The target is a CBS domain-containing protein from bacteria, and the sequence used may be only one domain of it. CBS domains are small folds that usually occur in pairs and often bind nucleotides. The binder is a nanobody, a single antibody domain that reaches its target mostly through three variable loops, the CDRs. Numbering simply runs along each chain as shown, not by an antibody scheme.

Target sequence: MYSRVEDILKEKGNQIWSVSPDDTLLTTLLKLAEKNVGALLVMDGERIAGIVSERDIVREIALHRACVLDAPIKAFMTEDVITVNSQTTVDECMQLMTRAHIRHLPVVEGGKLVGIISIGDVVKKVIEGQASMIDDLEGYITGDKFGR

Starting nanobody: EVQLVESGGGLVEAGGSLRLSCVASGLISELKTMAWFRQVPGQEREFVSHIFSNIGLPYYADSVKGRFTISRDNAKNAMYLQMNELKPDDTAVYYCAAKKEKSYGELEPEEADFWGQGTQVTVSS

Predicted structure:
């Protein structure tokens, strides 16, 4: 049985780190480093304006061959955000991330932002589920768990 | 400013098929999700399916999964619902809906920003 987003949030916690669209690249880099996260939500009030990731920043700097620390973060963010809810399965999250080429999914319940999950969080849960399934199958094959 | 017009409803025998269409017009550049809902008189609107504007991972309610297929034609600003293996329980008014955000999973009717006027689907036994 596959886990759900709620299971990830239960382990990871519901902390959400964000910046505003007009915050600078410098402010954003400092927050990424301080919070030790790979991405931040870009919030305009209660609205999700976008997501900015370390990967997006590196890509933009490389493409433009420039690093303008005073540039507003809205110039680096991804605006086309996909959200999921607590009931979305881990497998569905992996499919979304793969097909949409994204690494982070904000979690929204009843119109309210309640968390964010990463591809690392999703992969961890998939690996844990596969390891548990293998252990159960080995017990069944040997007869130790089911008797004779 | 945004208009959604459904078509393709009708009467069909159980086990049969119908294809619904929804054409969007007006200020459609902001529409990120299109969806189908259905309503039986005296009941609340029920989510059926949704599709995003630019990725091919649609979402289906459990009651229609495997029988219904949602698709989109961006050139025509149209969304389709292919309904196969229809059951009498599928009888309802089917509504096209649209939303300015991409939210994956079952949608509540209150999340929709725009609605069509509906098309009747009747499945006889």
């Amino acid at each position: 049985m596959y886990s759900r987003v709620e299971d990830i949030l239960k382990e990871k916690g519901n902390q959400i780190w964000s910046v505003s669209p007009d915050d600078t690249l410098l402010t954003t880099l400092l927050k990424l480093a301080e919070k030790n996260v790979g991405a931040l939500l870009v919030m305009d009030g209660e609205r999700i304006a976008g997501i900015v990731s370390e990967r997006d920043i590196v890509r933009e700097i490389a493409l433009h061959r420039a690093c303008v620390l005073d540039a507003p973060i809205k110039a680096f963010m991804t605006e086309d955000v996909i959200t999921v809810n607590s009931q979305t399965t881990v497998d569905e999250c992996m499919q979304l991330m793969t097909r949409a080429h994204i690494r982070h999914l904000p979690v929204v319940e009843g119109g309210k932002l309640v968390g964010i999950i990463s591809i690392g969080d999703v992969v961890k849960k998939v690996i844990e589920g596969q390891a548990s399934m293998i252990d159960d199958l080995e017990g069944y094959i040997t007869g130790d768990k089911f008797g004779r | 400013e945004v208009q959604l017009v459904e078509s393709g409803g009708g009467l069909v025998e159980a086990g049969g098929s119908l294809r619904l269409s929804c054409v969007a017009s007006g200020l459609i550049s902001e529409l990120k999700t299109m969806a189908w809902f259905r309503q039986v008189p005296g009941q609340e609107r029920e989510f059926v399916s949704h599709i995003f504007s630019n990725i091919g991972l649609p979402y289906y309610a459990d009651s229609v999964k495997g029988r219904f297929t949602i698709s989109r034609d961006n050139a025509k600003n149209a969304m389709y619902l292919q309904m196969n293996e229809l059951k009498p329980d599928d009888t309802a008014v089917y509504y096209c809906a649209a939303k300015k955000e991409k939210s994956y999973g079952e949608l509540e009717p209150e999340e929709a920003d725009f609605w069509g006027q509906g098309t009747q689907v009747t499945v006889s036994s």

The site on the target combines a loop, Asp80 to Asn85 plus Thr88, with one face of a helix carrying Glu92, Leu96, Arg99 and Ala100. Val108, on a strand, lies at the edge. The surface is therefore mixed: greasy at Ile82, Leu96 and Ala100, acidic at Asp80 and Glu92, basic at Arg99.

The starting nanobody covers it with CDR2 and CDR3. In CDR2, Phe52 sits against Ile82, Asn54 hydrogen-bonds to Asp80, Ile55 touches Ala100, the backbone of Gly56 hydrogen-bonds to Arg99, and Leu57 lies over Leu96 and Arg99. In CDR3, Lys102 forms a salt bridge with Asp80, and Tyr104 rests on Thr88, Glu92 and Leu96. Both CDR3 residues also pair backbone to backbone with Thr83.

All the structures, and all the verdicts on binding, come from a prediction model; nothing here has been tested in the lab. Each round changes the working design, meaning the best one so far, and is judged against it.

The first round makes one mutation in CDR3, glutamate 101 to serine. The modelled interaction gets stronger, and serine joins the working design. Neither the old side chain nor the new one has a steady contact with the target, so the contacts don't explain the gain.

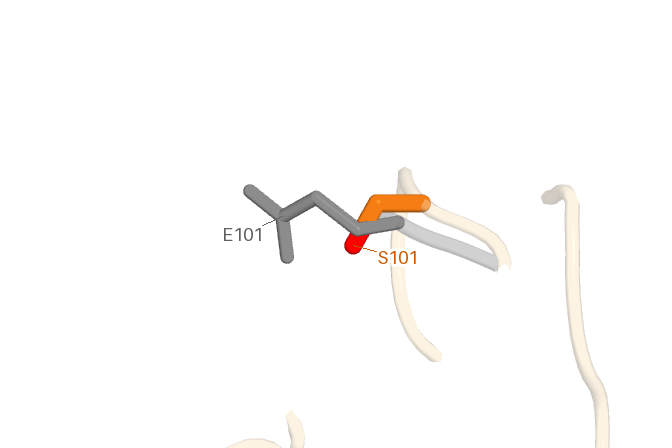
Glutamate 101 to serine, with the old side chain in gray and the new one in orange; no target residue, which would be blue, is close enough to be drawn. Only one of the repeated predictions is pictured each time, with dashes for its possible hydrogen bonds; the text counts only contacts that most of the models share.

The next round changes glycine 56 to phenylalanine, in CDR2. It is predicted to leave the complex about as stable as before, and the working design stays as it is. The backbone hydrogen bond from Gly56 to Arg99 disappears, as does the neighboring contact between Ile55 and Ala100. Phe56 finds no steady partner of its own, so the added bulk seems to buy nothing.

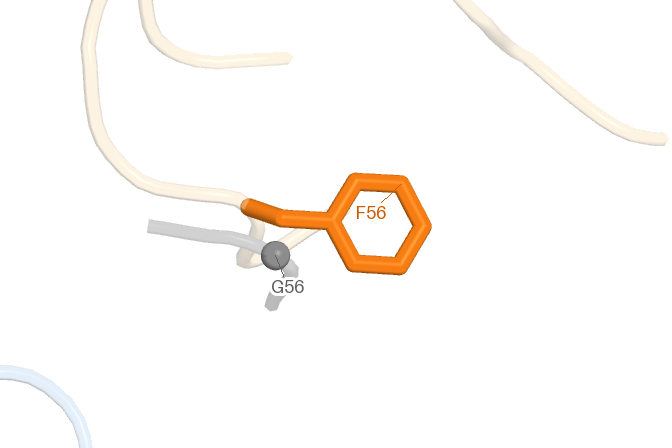
Glycine 56 to phenylalanine, with no target residue close enough to be drawn.

Two mutations come together next: asparagine 54 to serine in CDR2 and tyrosine 104 to leucine in CDR3. The pair underperforms the working design in silico by a wide margin and is dropped. Asn54 had its hydrogen bond to Asp80, and Tyr104 its packing on Thr88, Glu92 and Leu96. With both changed, the model no longer places the nanobody with confidence, so no new contacts can be read. Losing the aromatic ring may be part of the trouble, but the round can't separate the two changes.

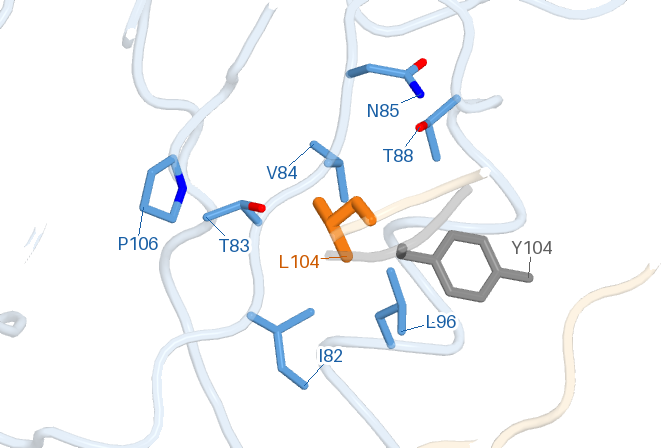
Tyrosine 104 to leucine, laid onto the earlier pose, near target residues Thr83, Thr88 and Leu96.

Another round combines glycine 56 to asparagine, serine 103 to glutamate and tyrosine 104 to arginine. The trio is predicted to destabilize the complex severely, and none of it is kept. Before the change, Gly56 holds Arg99 through its backbone, Ser103 hydrogen-bonds to Thr83, and Tyr104 covers Leu96. Afterward there is no reliable pose. A charged arginine is probably a poor replacement for a ring resting on Leu96, though any of the three could be to blame.

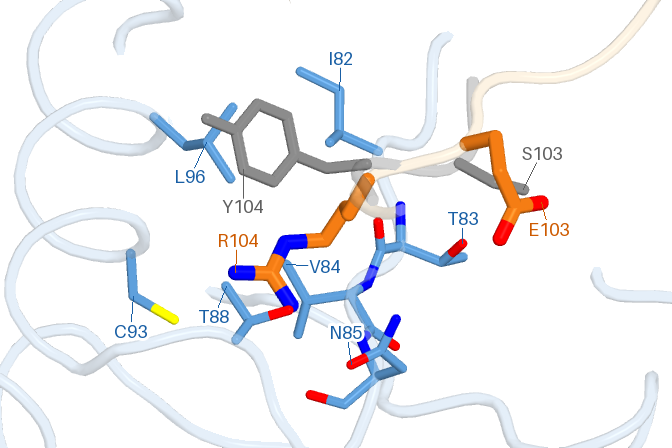
Serine 103 to glutamate and tyrosine 104 to arginine, laid onto the earlier pose, near target residues Thr83, Asn85 and Leu96.

The same stretch of CDR3 changes again, with serine 103 to histidine and tyrosine 104 to phenylalanine. This version outperforms the working design in silico and replaces it. His103 keeps the hydrogen bond to Thr83, adds one from its side chain to the Thr83 backbone, and reaches Val84 and Asn85. Phe104 repeats every contact of Tyr104, so the tyrosine's hydroxyl appears dispensable. The new contacts are all at 103, but the two mutations are not tested apart.

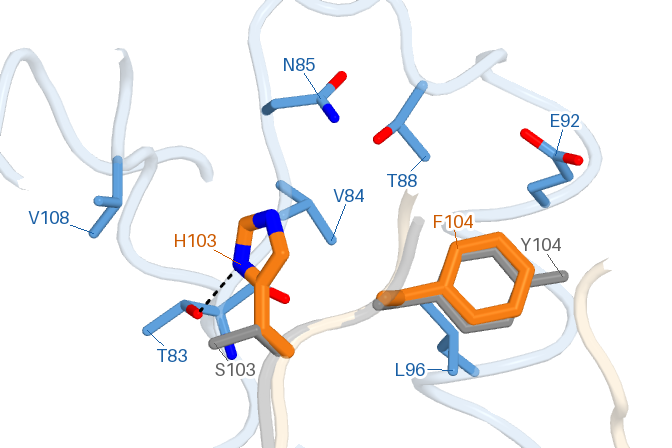
Serine 103 to histidine and tyrosine 104 to phenylalanine, near target residues Thr83, Val84, Asn85 and Leu96.

Now leucine 57 becomes glutamine, phenylalanine 104 becomes isoleucine, and glutamate 106 becomes serine. The modelled interaction gets much weaker, and the working design is unchanged. Leu57 had been lying on Gln95, Leu96 and Arg99, and Phe104 on Thr88, Glu92 and Leu96, while Glu106 only grazed Asn85. The prediction loses its confident pose. Two greasy contacts with Leu96 are altered at once, one made polar and the other stripped of its ring, which may be more than the interface tolerates.

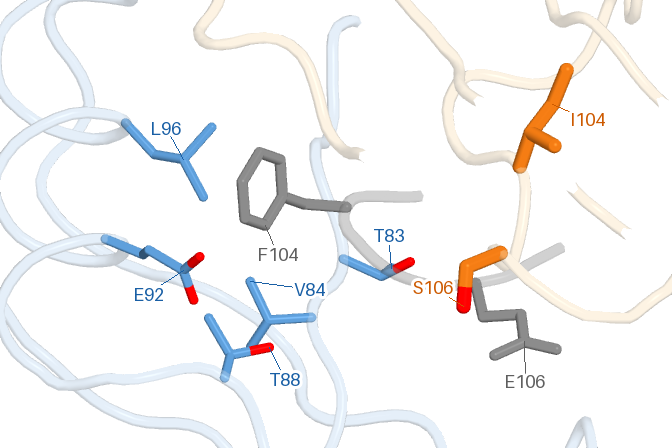
Phenylalanine 104 to isoleucine and glutamate 106 to serine, laid onto the earlier pose, near target residues Thr83, Thr88, Glu92 and Leu96.

Leucine 57 is changed once more, this time to isoleucine, along with lysine 99 to methionine in CDR3. The pair is predicted to stabilize the complex, and both mutations are carried forward. Ile57 still covers Leu96 and Arg99 but gives up Gln95. Position 99 has no steady target contact before or after. Nothing in the contacts accounts for the improvement.

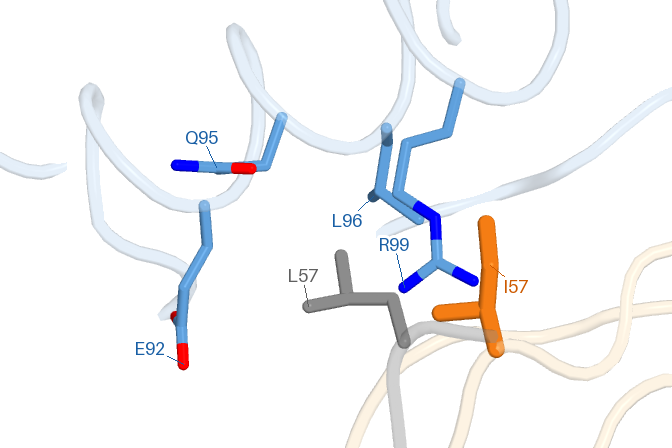
Leucine 57 to isoleucine, near target residues Glu92, Gln95, Leu96 and Arg99.

A further round joins phenylalanine 52 to leucine, isoleucine 57 to phenylalanine and lysine 102 to arginine. Together they fall far behind the working design in silico and are set aside. Yet the contacts look healthy. Leu52 still meets Ile82, Arg102 keeps the salt bridge with Asp80 and the backbone bonds to Thr83, and Phe57 even adds Glu92 and Gln95 to its partners. The contacts give no reason for the drop, a reminder that more contacts need not mean a better prediction.

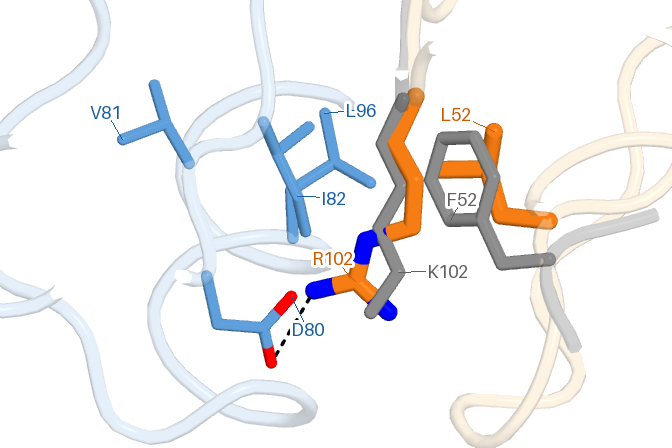
Phenylalanine 52 to leucine and lysine 102 to arginine, near target residues Asp80, Ile82 and Leu96.

Tyrosine 59 to lysine, lysine 102 to threonine and histidine 103 to asparagine are tried as a set. The set is predicted to destabilize the complex strongly, and the working design stands. Tyr59, in CDR2, makes only slight contact with Glu92. Lys102 holds Asp80 and Ile82, and His103 holds Thr83, Val84 and Asn85. No trustworthy pose remains. Uncharged threonine cannot form the salt bridge with Asp80, which is a likely part of the loss.

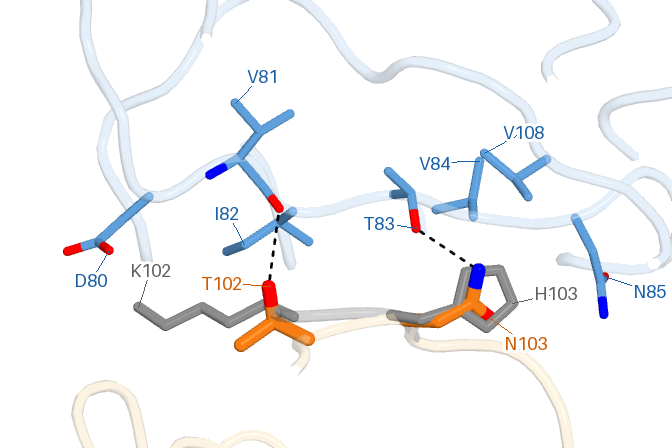
Lysine 102 to threonine and histidine 103 to asparagine, near target residues Asp80, Ile82, Thr83 and Asn85.

Two CDR2 mutations follow, phenylalanine 52 to lysine and isoleucine 57 to arginine. The modelled interaction becomes far weaker, and neither is kept. Phe52 had been covering Ile82, and Ile57 had been covering Leu96 and Arg99; now the nanobody has no confident placement. Both changes put positive charge where greasy side chains sat, and at 57 that charge would lie near the target's own Arg99.

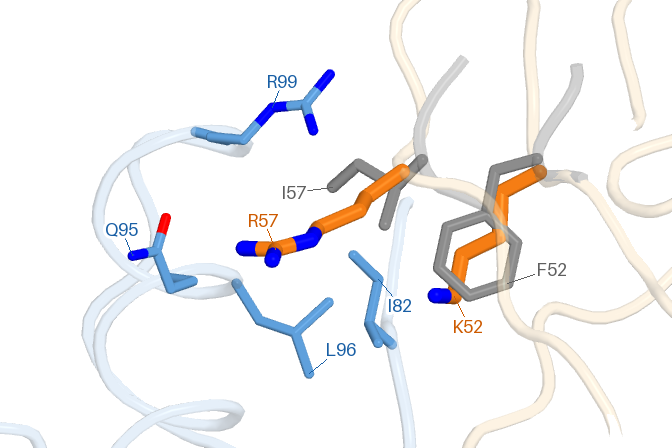
Phenylalanine 52 to lysine and isoleucine 57 to arginine, laid onto the earlier pose, near target residues Ile82, Leu96 and Arg99.

The next pair is tyrosine 59 to tryptophan and phenylalanine 104 to methionine. It underperforms badly in silico, so the working design is retained. Trp59 gains a fuller contact with Glu92. Met104 keeps its backbone pairing with Thr83 and its hold on Leu96 but loses Thr88 and Glu92, and Ile57 slips off Leu96. The flexible, ringless methionine seems to cover this patch less well, though the tryptophan may also contribute.

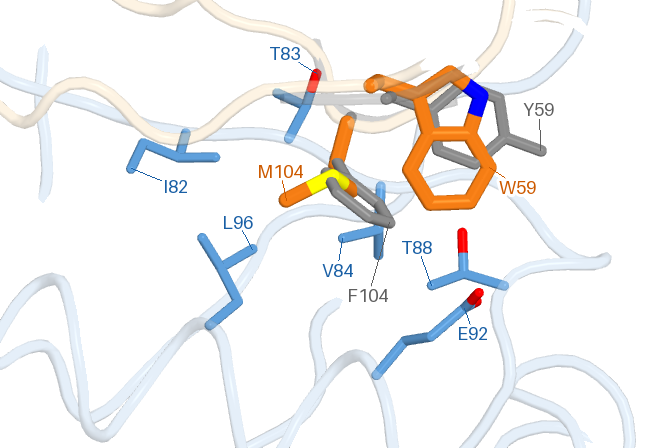
Tyrosine 59 to tryptophan and phenylalanine 104 to methionine, near target residues Thr83, Thr88, Glu92 and Leu96.

Isoleucine 55 to leucine is paired with tyrosine 59 to glutamate. The prediction turns sharply against this version, and it is not adopted. Leu55 still touches Ala100, just as Ile55 did. Glu59, however, brings a negative charge close to the target's Glu92, and repulsion between them is a plausible cause.

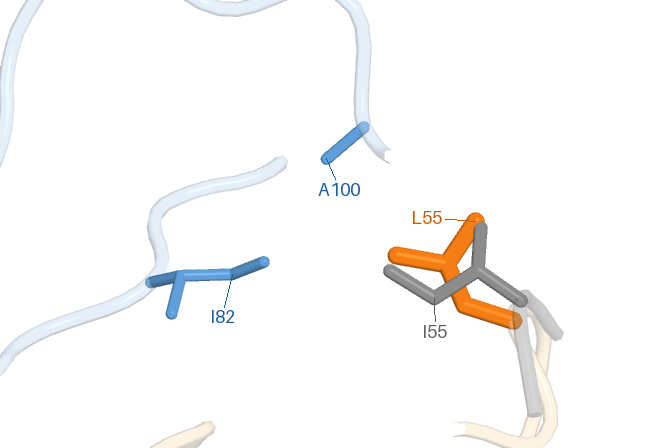
Isoleucine 55 to leucine, near target residues Ile82 and Ala100.

Alanine 112 to leucine, late in CDR3, is tested alone. The modelled interaction is essentially unchanged, and the alanine stays. Neither residue has a steady contact with the target, which fits the flat result.

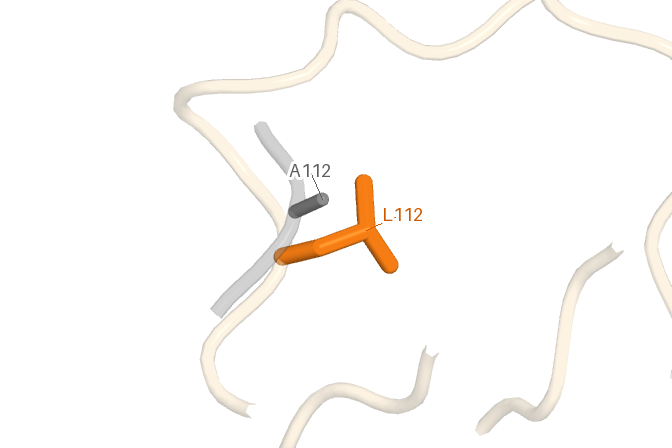
Alanine 112 to leucine, with no target residue close enough to be drawn.

Histidine 103 to leucine is also tested alone. The complex is predicted to be less stable, and histidine remains. Leu103 still packs on Thr83 and Val84 but loses Asn85 and the hydrogen bond to Thr83, which its side chain cannot make. Small shifts elsewhere go both ways: Ile57 gains Ala100 as Ile55 loses it, and Phe104 trades Glu92 for Val84.

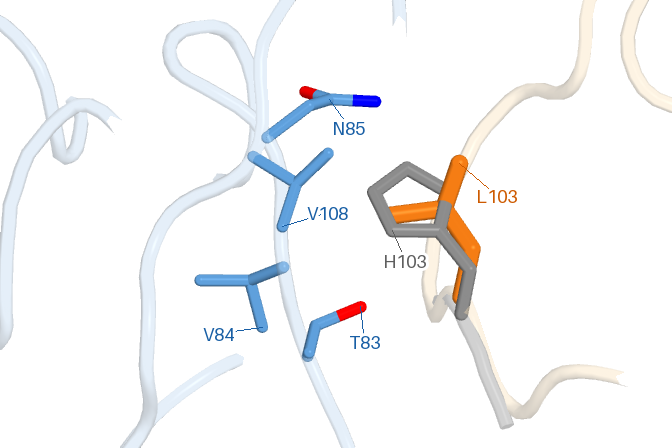
Histidine 103 to leucine, near target residues Thr83, Val84, Asn85 and Val108.

Isoleucine 55 to glutamate is combined with glutamate 106 to proline and glutamate 111 to serine, both in CDR3. The trio outperforms the working design in silico and takes its place. Glu55 keeps contact with Ala100 and its backbone hydrogen-bonds to Arg99, but its charge lies close to Asp80, which should be unfavorable. Pro106 just reaches Asn85, and Ser111 has no steady contact. The contacts don't show which mutation brings the gain.

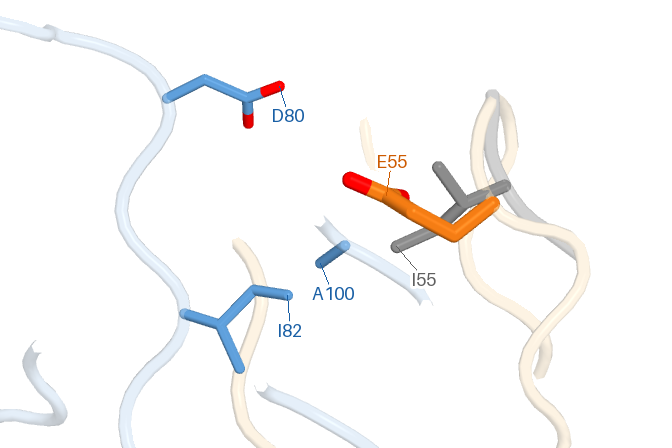
Isoleucine 55 to glutamate, near target residues Asp80, Ile82 and Ala100.

This last version is the overall best, predicted to be far better than the starting nanobody, with a confidently modelled interface.

Final nanobody: EVQLVESGGGLVEAGGSLRLSCVASGLISELKTMAWFRQVPGQEREFVSHIFSNEGIPYYADSVKGRFTISRDNAKNAMYLQMNELKPDDTAVYYCAAMKSKHFGPLEPESADFWGQGTQVTVSS

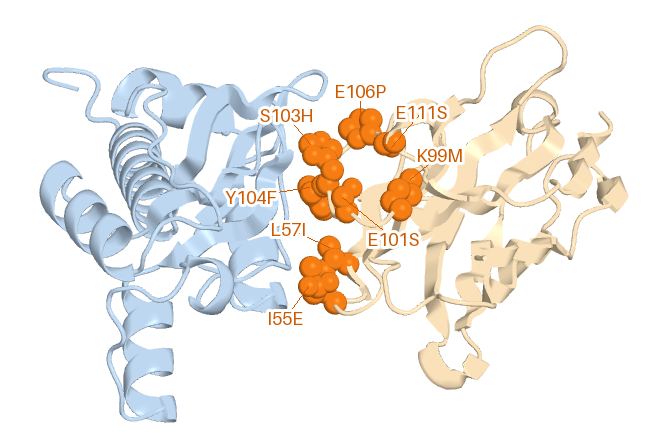
The whole final complex, with the target in pale blue, the binder in pale orange, and the side chains that differ from the start as orange spheres.

What the predictions favor for this target is a binder that keeps a few positions in character. Position 104 wants an aromatic ring over Thr88, Glu92 and Leu96: tyrosine and phenylalanine both serve, while every version with leucine, isoleucine, methionine or arginine there does far worse, always alongside other mutations. Position 103 suits histidine, which both hydrogen-bonds to Thr83 and packs beside it; leucine, tested alone, is weaker. Lysine at 102 answers Asp80, and its backbone pairs with Thr83.

In CDR2, phenylalanine 52 belongs against Ile82, and a mid-sized greasy residue at 57, isoleucine or leucine, against Leu96 and Arg99. The replacements at 52, 57 and 102 all fail in company, so the case for each is suggestive rather than proven. Position 55 is less clear, since glutamate appears in a better version and leucine in a much worse one.

The predictions advise against a negative charge at 59, near Glu92, and positive charge at 52 or 57, though these too were only seen in combinations. Residues away from the target still matter: serine 101 helps by itself without touching anything, whereas leucine at 112 changes nothing.